The target is a homeodomain-like domain-containing protein from Bacilli.

Target sequence: MFPYRLILELQGEEERSLRSIAAMTHHSRQKVTEVIRLAEKRGLKCPLDEEMTDPWIEDFLYPEKKLEASGRHVIDFDYYRKMMPT

Starting binder sequence: MSEEEIRRRIREMLDAAESDPKIDPAGVVMGAPMILKALRRGNLRLARRTAEYVLSYIRSAESQ

In silico complex, binder last:
């Protein structure tokens, strides 16, 4: 799994440089910067809750990717309402 | 915040995203399953924190 949580913690809690984070995680500076920028844009800040794992962060940062993975191009609000029994 | 109140807020977010073209529905569609998953696990703290992040994201989109 892409190390979303580690990247955000290295930047937000340890204040590591983008170059250092990219080297430590073995990912490109471009990808590391993208993840950090999206988190800042959406207000996702350290400290992260224990249960904000890499899958959670991926869904939060890339909601269109999750939507495309489900095969949906048109939002079906009734589908999501059925997830909430009264 | 109770489980019932969290569920009510999720329904309100869905209704708003459906009726208000200024709201980006992707954030609500992503957030509703995440919040409900936390509630099914009995983790009201995560459900509340997730709802706060989703609402903040939606409000940022409205201000544009």
């Amino acid at each position: 799994m892409f190390p979303y949580r580690l990247i955000l913690e290295l930047q937000g809690e340890e204040e590591r440089s983008l170059r250092s984070i990219a080297a430590m995680t073995h990912h490109s500076r471009q990808k590391v910067t993208e993840v950090i920028r999206l988190a800042e844009k959406r207000g996702l800040k350290c400290p992260l809750d224990e249960e904000m794992t890499d899958p959670w962060i991926e869904d939060f940062l890339y909601p269109e990717k999750k939507l495309e993975a489900s095969g949906r191009h048109v939002i079906d609000f009734d589908y999501y309402r059925k997830m909430m029994p009264t | 915040m109770s489980e019932e109140e969290i569920r009510r807020r999720i329904r309100e977010m869905l209704d708003a995203a459906e009726s208000d073209p200024k709201i980006d529905p992707a954030g609500v569609v992503m957030g509703a399953p995440m919040i409900l998953k936390a509630l099914r696990r009995g983790n009201l703290r995560l459900a509340r924190r997730t709802a706060e992040y989703v609402l903040s994201y939606i409000r940022s989109a409205e201000s544009q």

All structures and binding outcomes here are computed, not measured.

## Design 1: L36I

All told, the L36I variant is predicted to bind about as well as the starting binder, which remains the baseline. Neither docks convincingly, so no contacts can be read from this isomer swap in the binder's second helix.

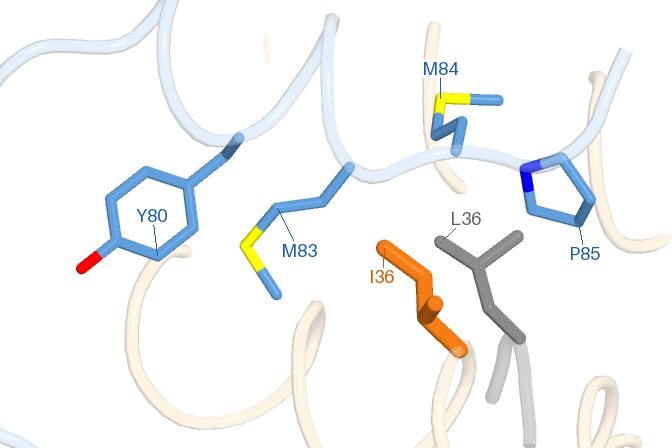
L36I near target Y80, M83, M84 and P85, with the old side chain gray, the new one orange and the target's residues blue. The close-ups each come from a single predicted structure, whose polar contacts are dashed; the discussion ignores those that don't recur across predictions.

## Design 2: V29E, R49Q

A quick pass on V29E with R49Q predicts weaker binding, and both are dropped. The pair adds a negative charge to helix 2 and removes a positive one from helix 3. With the binding mode still uncertain, contacts cannot explain the loss.

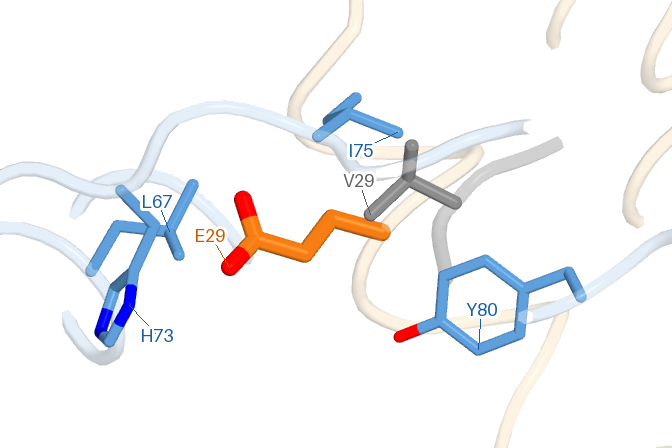
V29E near target L67, H73, I75 and Y80.

## Design 3: Y53A

For Y53A, the model expects binding to rise sharply. A well-defined complex now appears, with A53 in helix 3 resting against target G43 and F60. A methyl group probably lets the helix approach where the tyrosine ring obstructed it. This becomes the baseline.

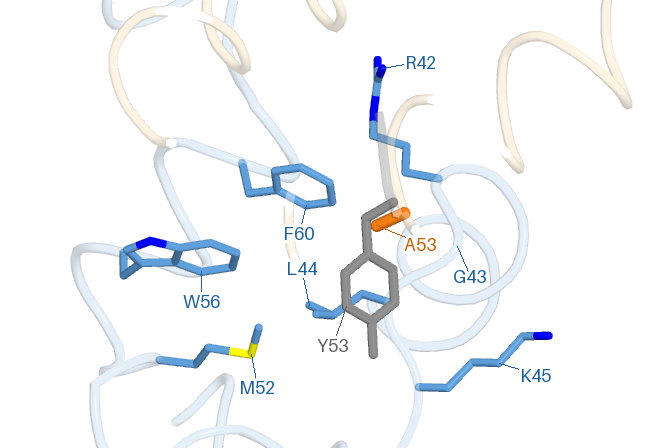
Y53A with target R42, G43, L44 and F60.

## Design 4: G31S, R49Q

The binder with G31S and R49Q is predicted to bind more avidly than the baseline, and both carry forward. Position 31 in helix 2 has no consistent target contact before or after. Binder R49 hydrogen-bonds to the backbone of target K45 and P47, whereas Q49 only grazes target D49 and M52. Elsewhere, binder R11 gains a hydrogen bond to the target's M84 backbone, and binder M30 reaches target Y80. Replacing glycine may steady the helix, but neither mutation can be credited alone.

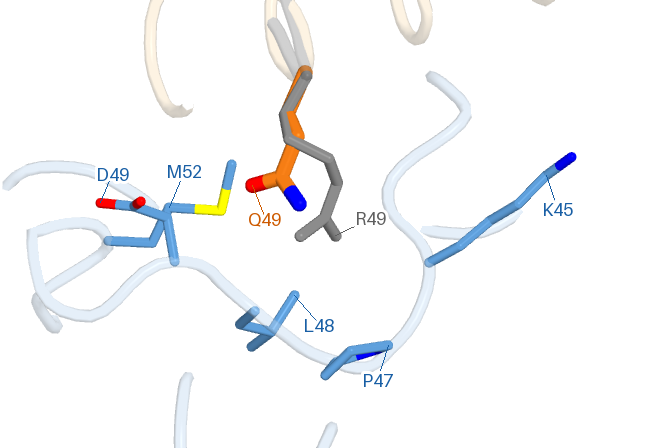
R49Q with target K45, P47, D49 and M52.

## Design 5: L46Y, T50L

If L46Y and T50L go ahead, the baseline is expected to be by far the better binder, so it stays. In helix 3, L46 lies against target D49, M52 and W56, and T50 against target W56 and F60. With both enlarged, the binder no longer finds a reliable placement, suggesting limited room around W56.

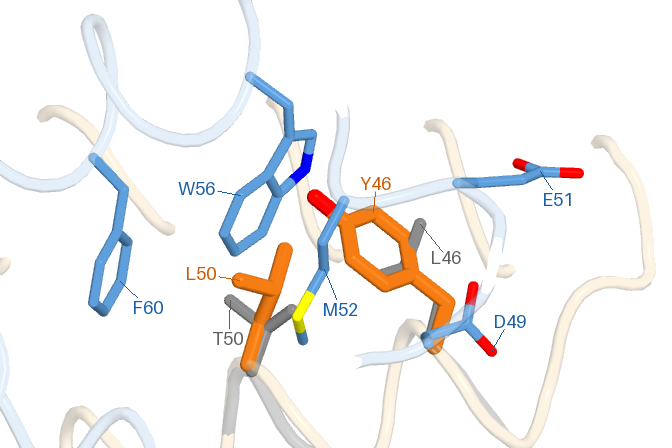
L46Y and T50L laid onto the earlier design's pose, with target D49, M52, W56 and F60.

## Design 6: M30I, M34L

All told, the M30I and M34L variant is predicted to bind more strongly, and it becomes the baseline. In helix 2, I30 keeps target P63 and K66 but gives up L67 and Y80, while L34 keeps target W56 and F60 but gives up D59. Binder R11 adds a hydrogen bond to the target's R81 backbone and contact with T86, and binder I35 meets target M84. Branched side chains, less flexible than methionine, may seat the helix better, though their separate effects are unknown.

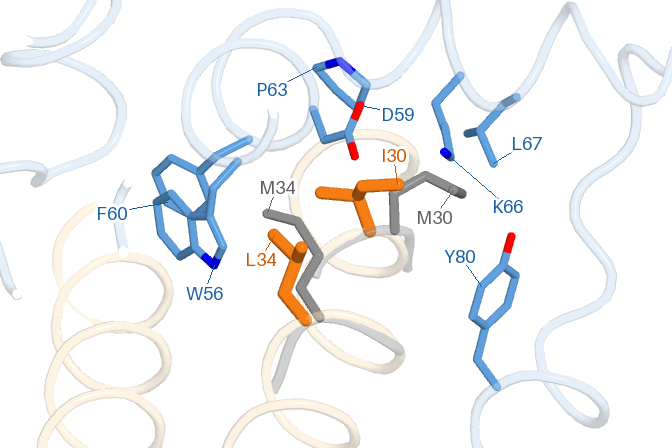
M30I and M34L with target W56, F60, P63 and K66.

## Design 7: A53Y

A quick pass on A53Y predicts much weaker binding, so alanine stays. The restored tyrosine touches target L44 and M52 as well as G43 and F60, but binder T50 and V54 both lose F60. As design 3 suggests, the ring seems to prop helix 3 away from the target, costing more than its extra contacts return.

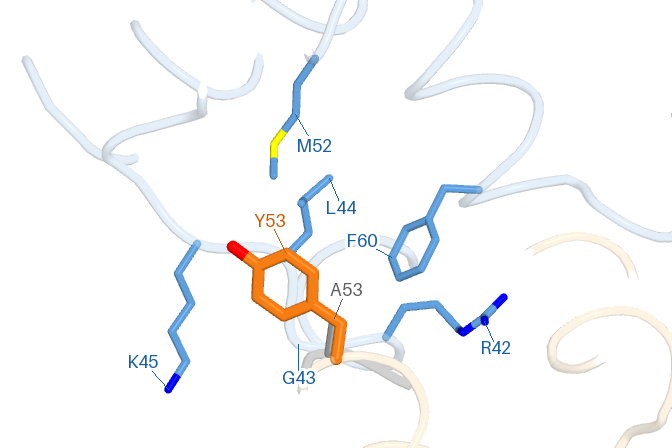
A53Y with target G43, L44, M52 and F60.

## Design 8: R11N, R41D

For R11N with R41D, the model expects binding to fall, and neither is kept. R11 in helix 1 hydrogen-bonds to the backbone of target R81 and M84 and lies along M84 and T86. The shorter asparagine only brushes R81 and M84. At the end of helix 2, R41D turns a salt bridge with target E51 into a close pairing of negative charges. Either change could account for the drop.

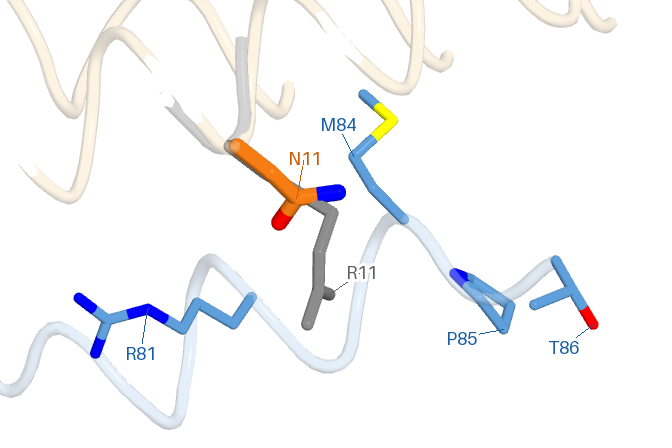
R11N with target R81, M84, P85 and T86.

## Design 9: L14F, I35A

The binder with L14F and I35A is predicted to bind far less avidly than the baseline, which stands. F14 in helix 1 retains leucine's contacts with target Y80 and R81 and adds M84, while trimming I35 in helix 2 removes its hold on M84. Despite new contacts elsewhere, binder R11 loses target R81 and T86, and binder A32 loses target Y80. The ring may crowd this patch, or alanine may leave a gap.

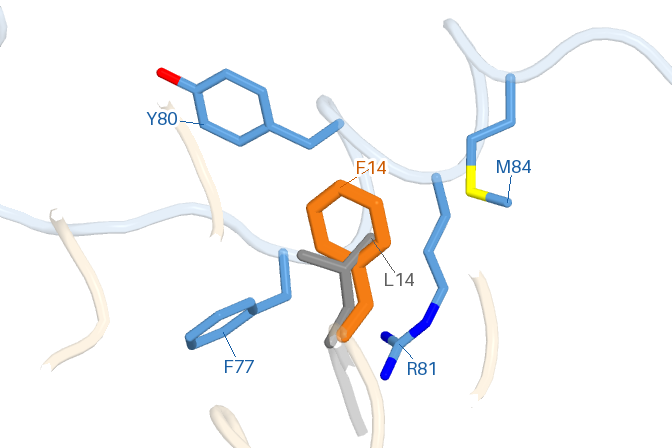
L14F with target F77, Y80, R81 and M84.

## Design 10: R41L

If R41L goes ahead, the baseline is expected to remain the better binder, so arginine stays. Leucine cannot form the salt bridge to target E51 and makes no lasting target contact. The R11 and A32 contacts lost in design 9 disappear here too. Taken with design 8, this points to a preference for positive charge opposite E51.

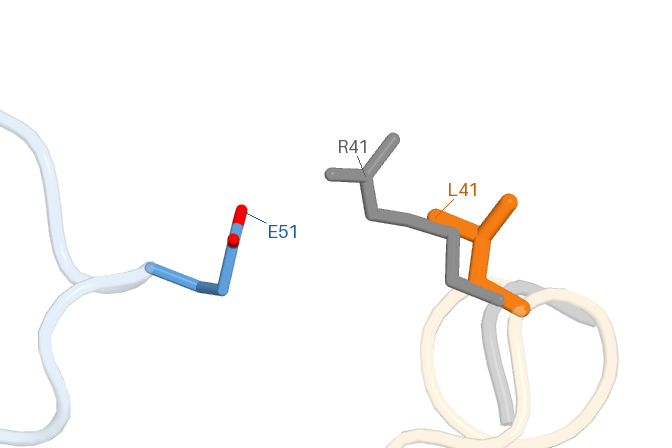
R41L with target E51.

## Design 11: L14Q, R45F

All told, the L14Q and R45F variant is predicted to bind much more weakly, and it is set aside. Q14 still touches target R81 but trades leucine's nonpolar contact with Y80 for a hydrogen bond to its backbone. In helix 3, F45 lies against target D49 without arginine's salt bridge. The same R11 and A32 contacts slip again. Both mutations plausibly mismatch their surroundings, putting an amide beside an aromatic ring and a ring beside a carboxylate.

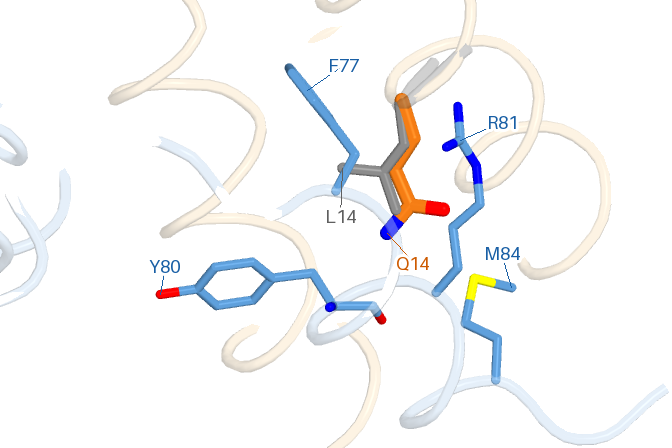
L14Q with target F77, Y80, R81 and M84.

## Design 12: P33E, L36A

A quick pass on P33E with L36A predicts little change in binding, so the baseline holds. In helix 2, E33 keeps proline's contacts with target Y80 and M83 and adds a salt bridge to R72. A36 retains target M83 but loses M84. Binder I30 gains contacts while binder A32 and V54 lose some, so gains and losses may simply cancel.

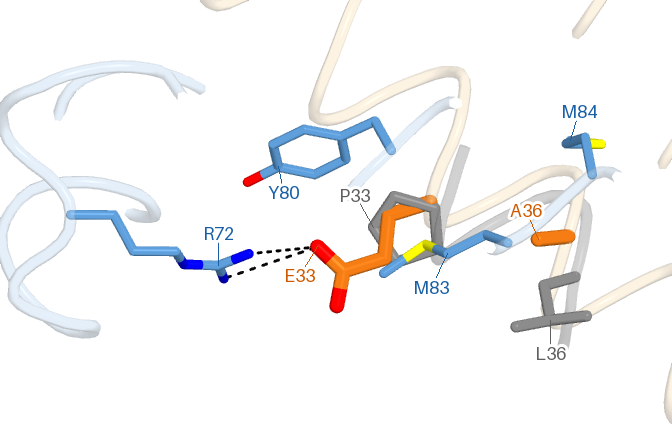
P33E and L36A with target R72, Y80, M83 and M84.

## Design 13: P25T, I30L

For P25T with I30L, the model expects binding to fall steeply, and both are discarded. At the start of helix 2, T25 touches target I75 and F77 just as proline does. L30 keeps target P63 but exchanges K66 for Y80. Binder A26 loses target P63, and binder R11 loses target R81 and T86. Removing proline's rigidity or moving the branch at position 30 may shift the helix, but the contacts do not settle which matters.

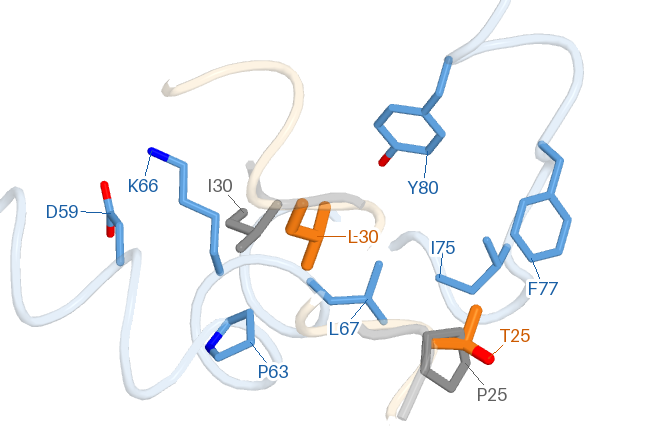
P25T and I30L with target P63, K66, I75, F77 and Y80.

## Design 14: G27A, L36A

The binder with G27A and L36A is predicted to bind more avidly, and it becomes the baseline. In helix 2, A27 leans on target R42 in place of glycine's backbone hydrogen bond, while A36 only skims target M83 and M84. Binder L14 gains target F77, and binder A32 gains target M83. Since L36A brings no net gain in design 12, the helix-favoring G27A is a plausible contributor, but it is never tested alone.

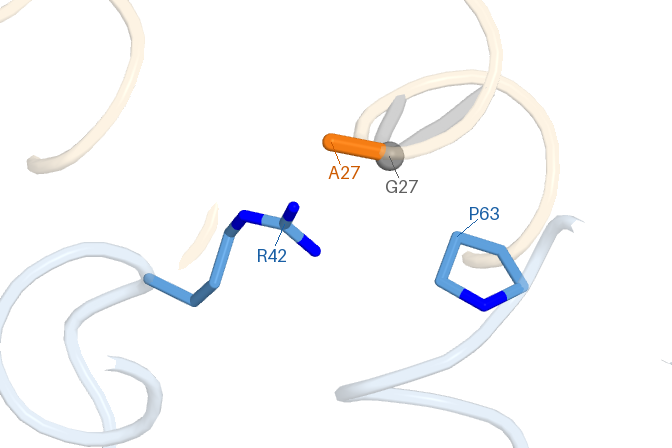
G27A with target R42 and P63.

## Design 15: A26M, V29F

If A26M and V29F go ahead, the baseline is expected to be much the stronger binder, so neither is adopted. In helix 2, M26 adds target L67 to alanine's contact with P63. Valine at 29 nestles among target L67, I75, F77 and Y80, whereas phenylalanine keeps only I75 and F77. Binder D24 loses its salt bridge to target R42, and binder R11 loses side-chain contact with target M84 and T86. The added bulk probably overfills this region.

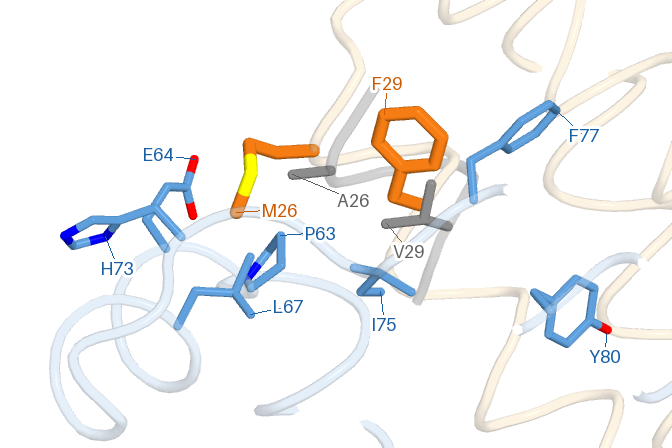
A26M and V29F with target P63, L67, I75, F77 and Y80.

## Design 16: R40K

All told, the R40K variant is predicted to bind much like the baseline, which is retained. Neither side chain at this helix 2 position consistently engages the target, and the charge is conserved.

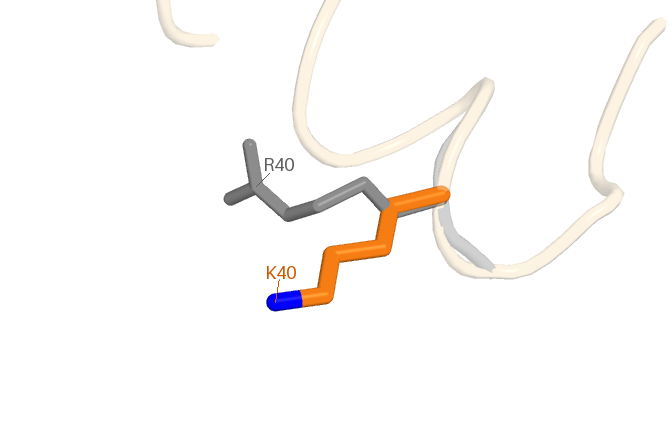
R40K, with no target residue close enough to be drawn.

## What the target favors

The best overall is design 14, predicted to bind far better than the start. It carries G27A, M30I, G31S, M34L, L36A, R49Q and Y53A.

Final binder sequence: MSEEEIRRRIREMLDAAESDPKIDPAAVVISAPLIAKALRRGNLRLARQTAEAVLSYIRSAESQ

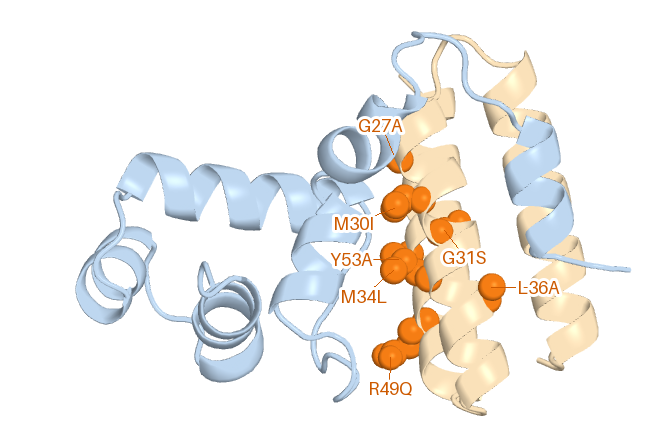
The whole final complex, with the target pale blue, the binder pale orange and side chains that differ from the start as orange spheres.

The predictions favor compact, mostly nonpolar side chains against two target patches. Binder L34, L46, T50, A53 and V54 cover the surface around target W56 and F60. Binder L14, P25, V29, A32 and P33 cover the region around target I75, F77, Y80 and M83. Between them, binder A26 and I30 meet target P63, and A27 meets target R42. The clearest single preference is for alanine over tyrosine at binder position 53.

Around these patches, the predictions favor long or charged partners. Binder R7 and R11 reach the target's backbone at M84 and P85. Binder D15 and E18 pair with target R81, D24 with target R42, and R41 with target E51. Of these, only R41 is tested alone.

The predictions argue against a bulky residue at binder position 53 or losing the positive charge at 41. On the weaker evidence of paired mutations, they also disfavor enlarging 26 and 29 or 46 and 50, shortening R11, and replacing L14 with a ring or an amide. An added contact is no guarantee of better predicted binding, especially when neighboring residues lose theirs.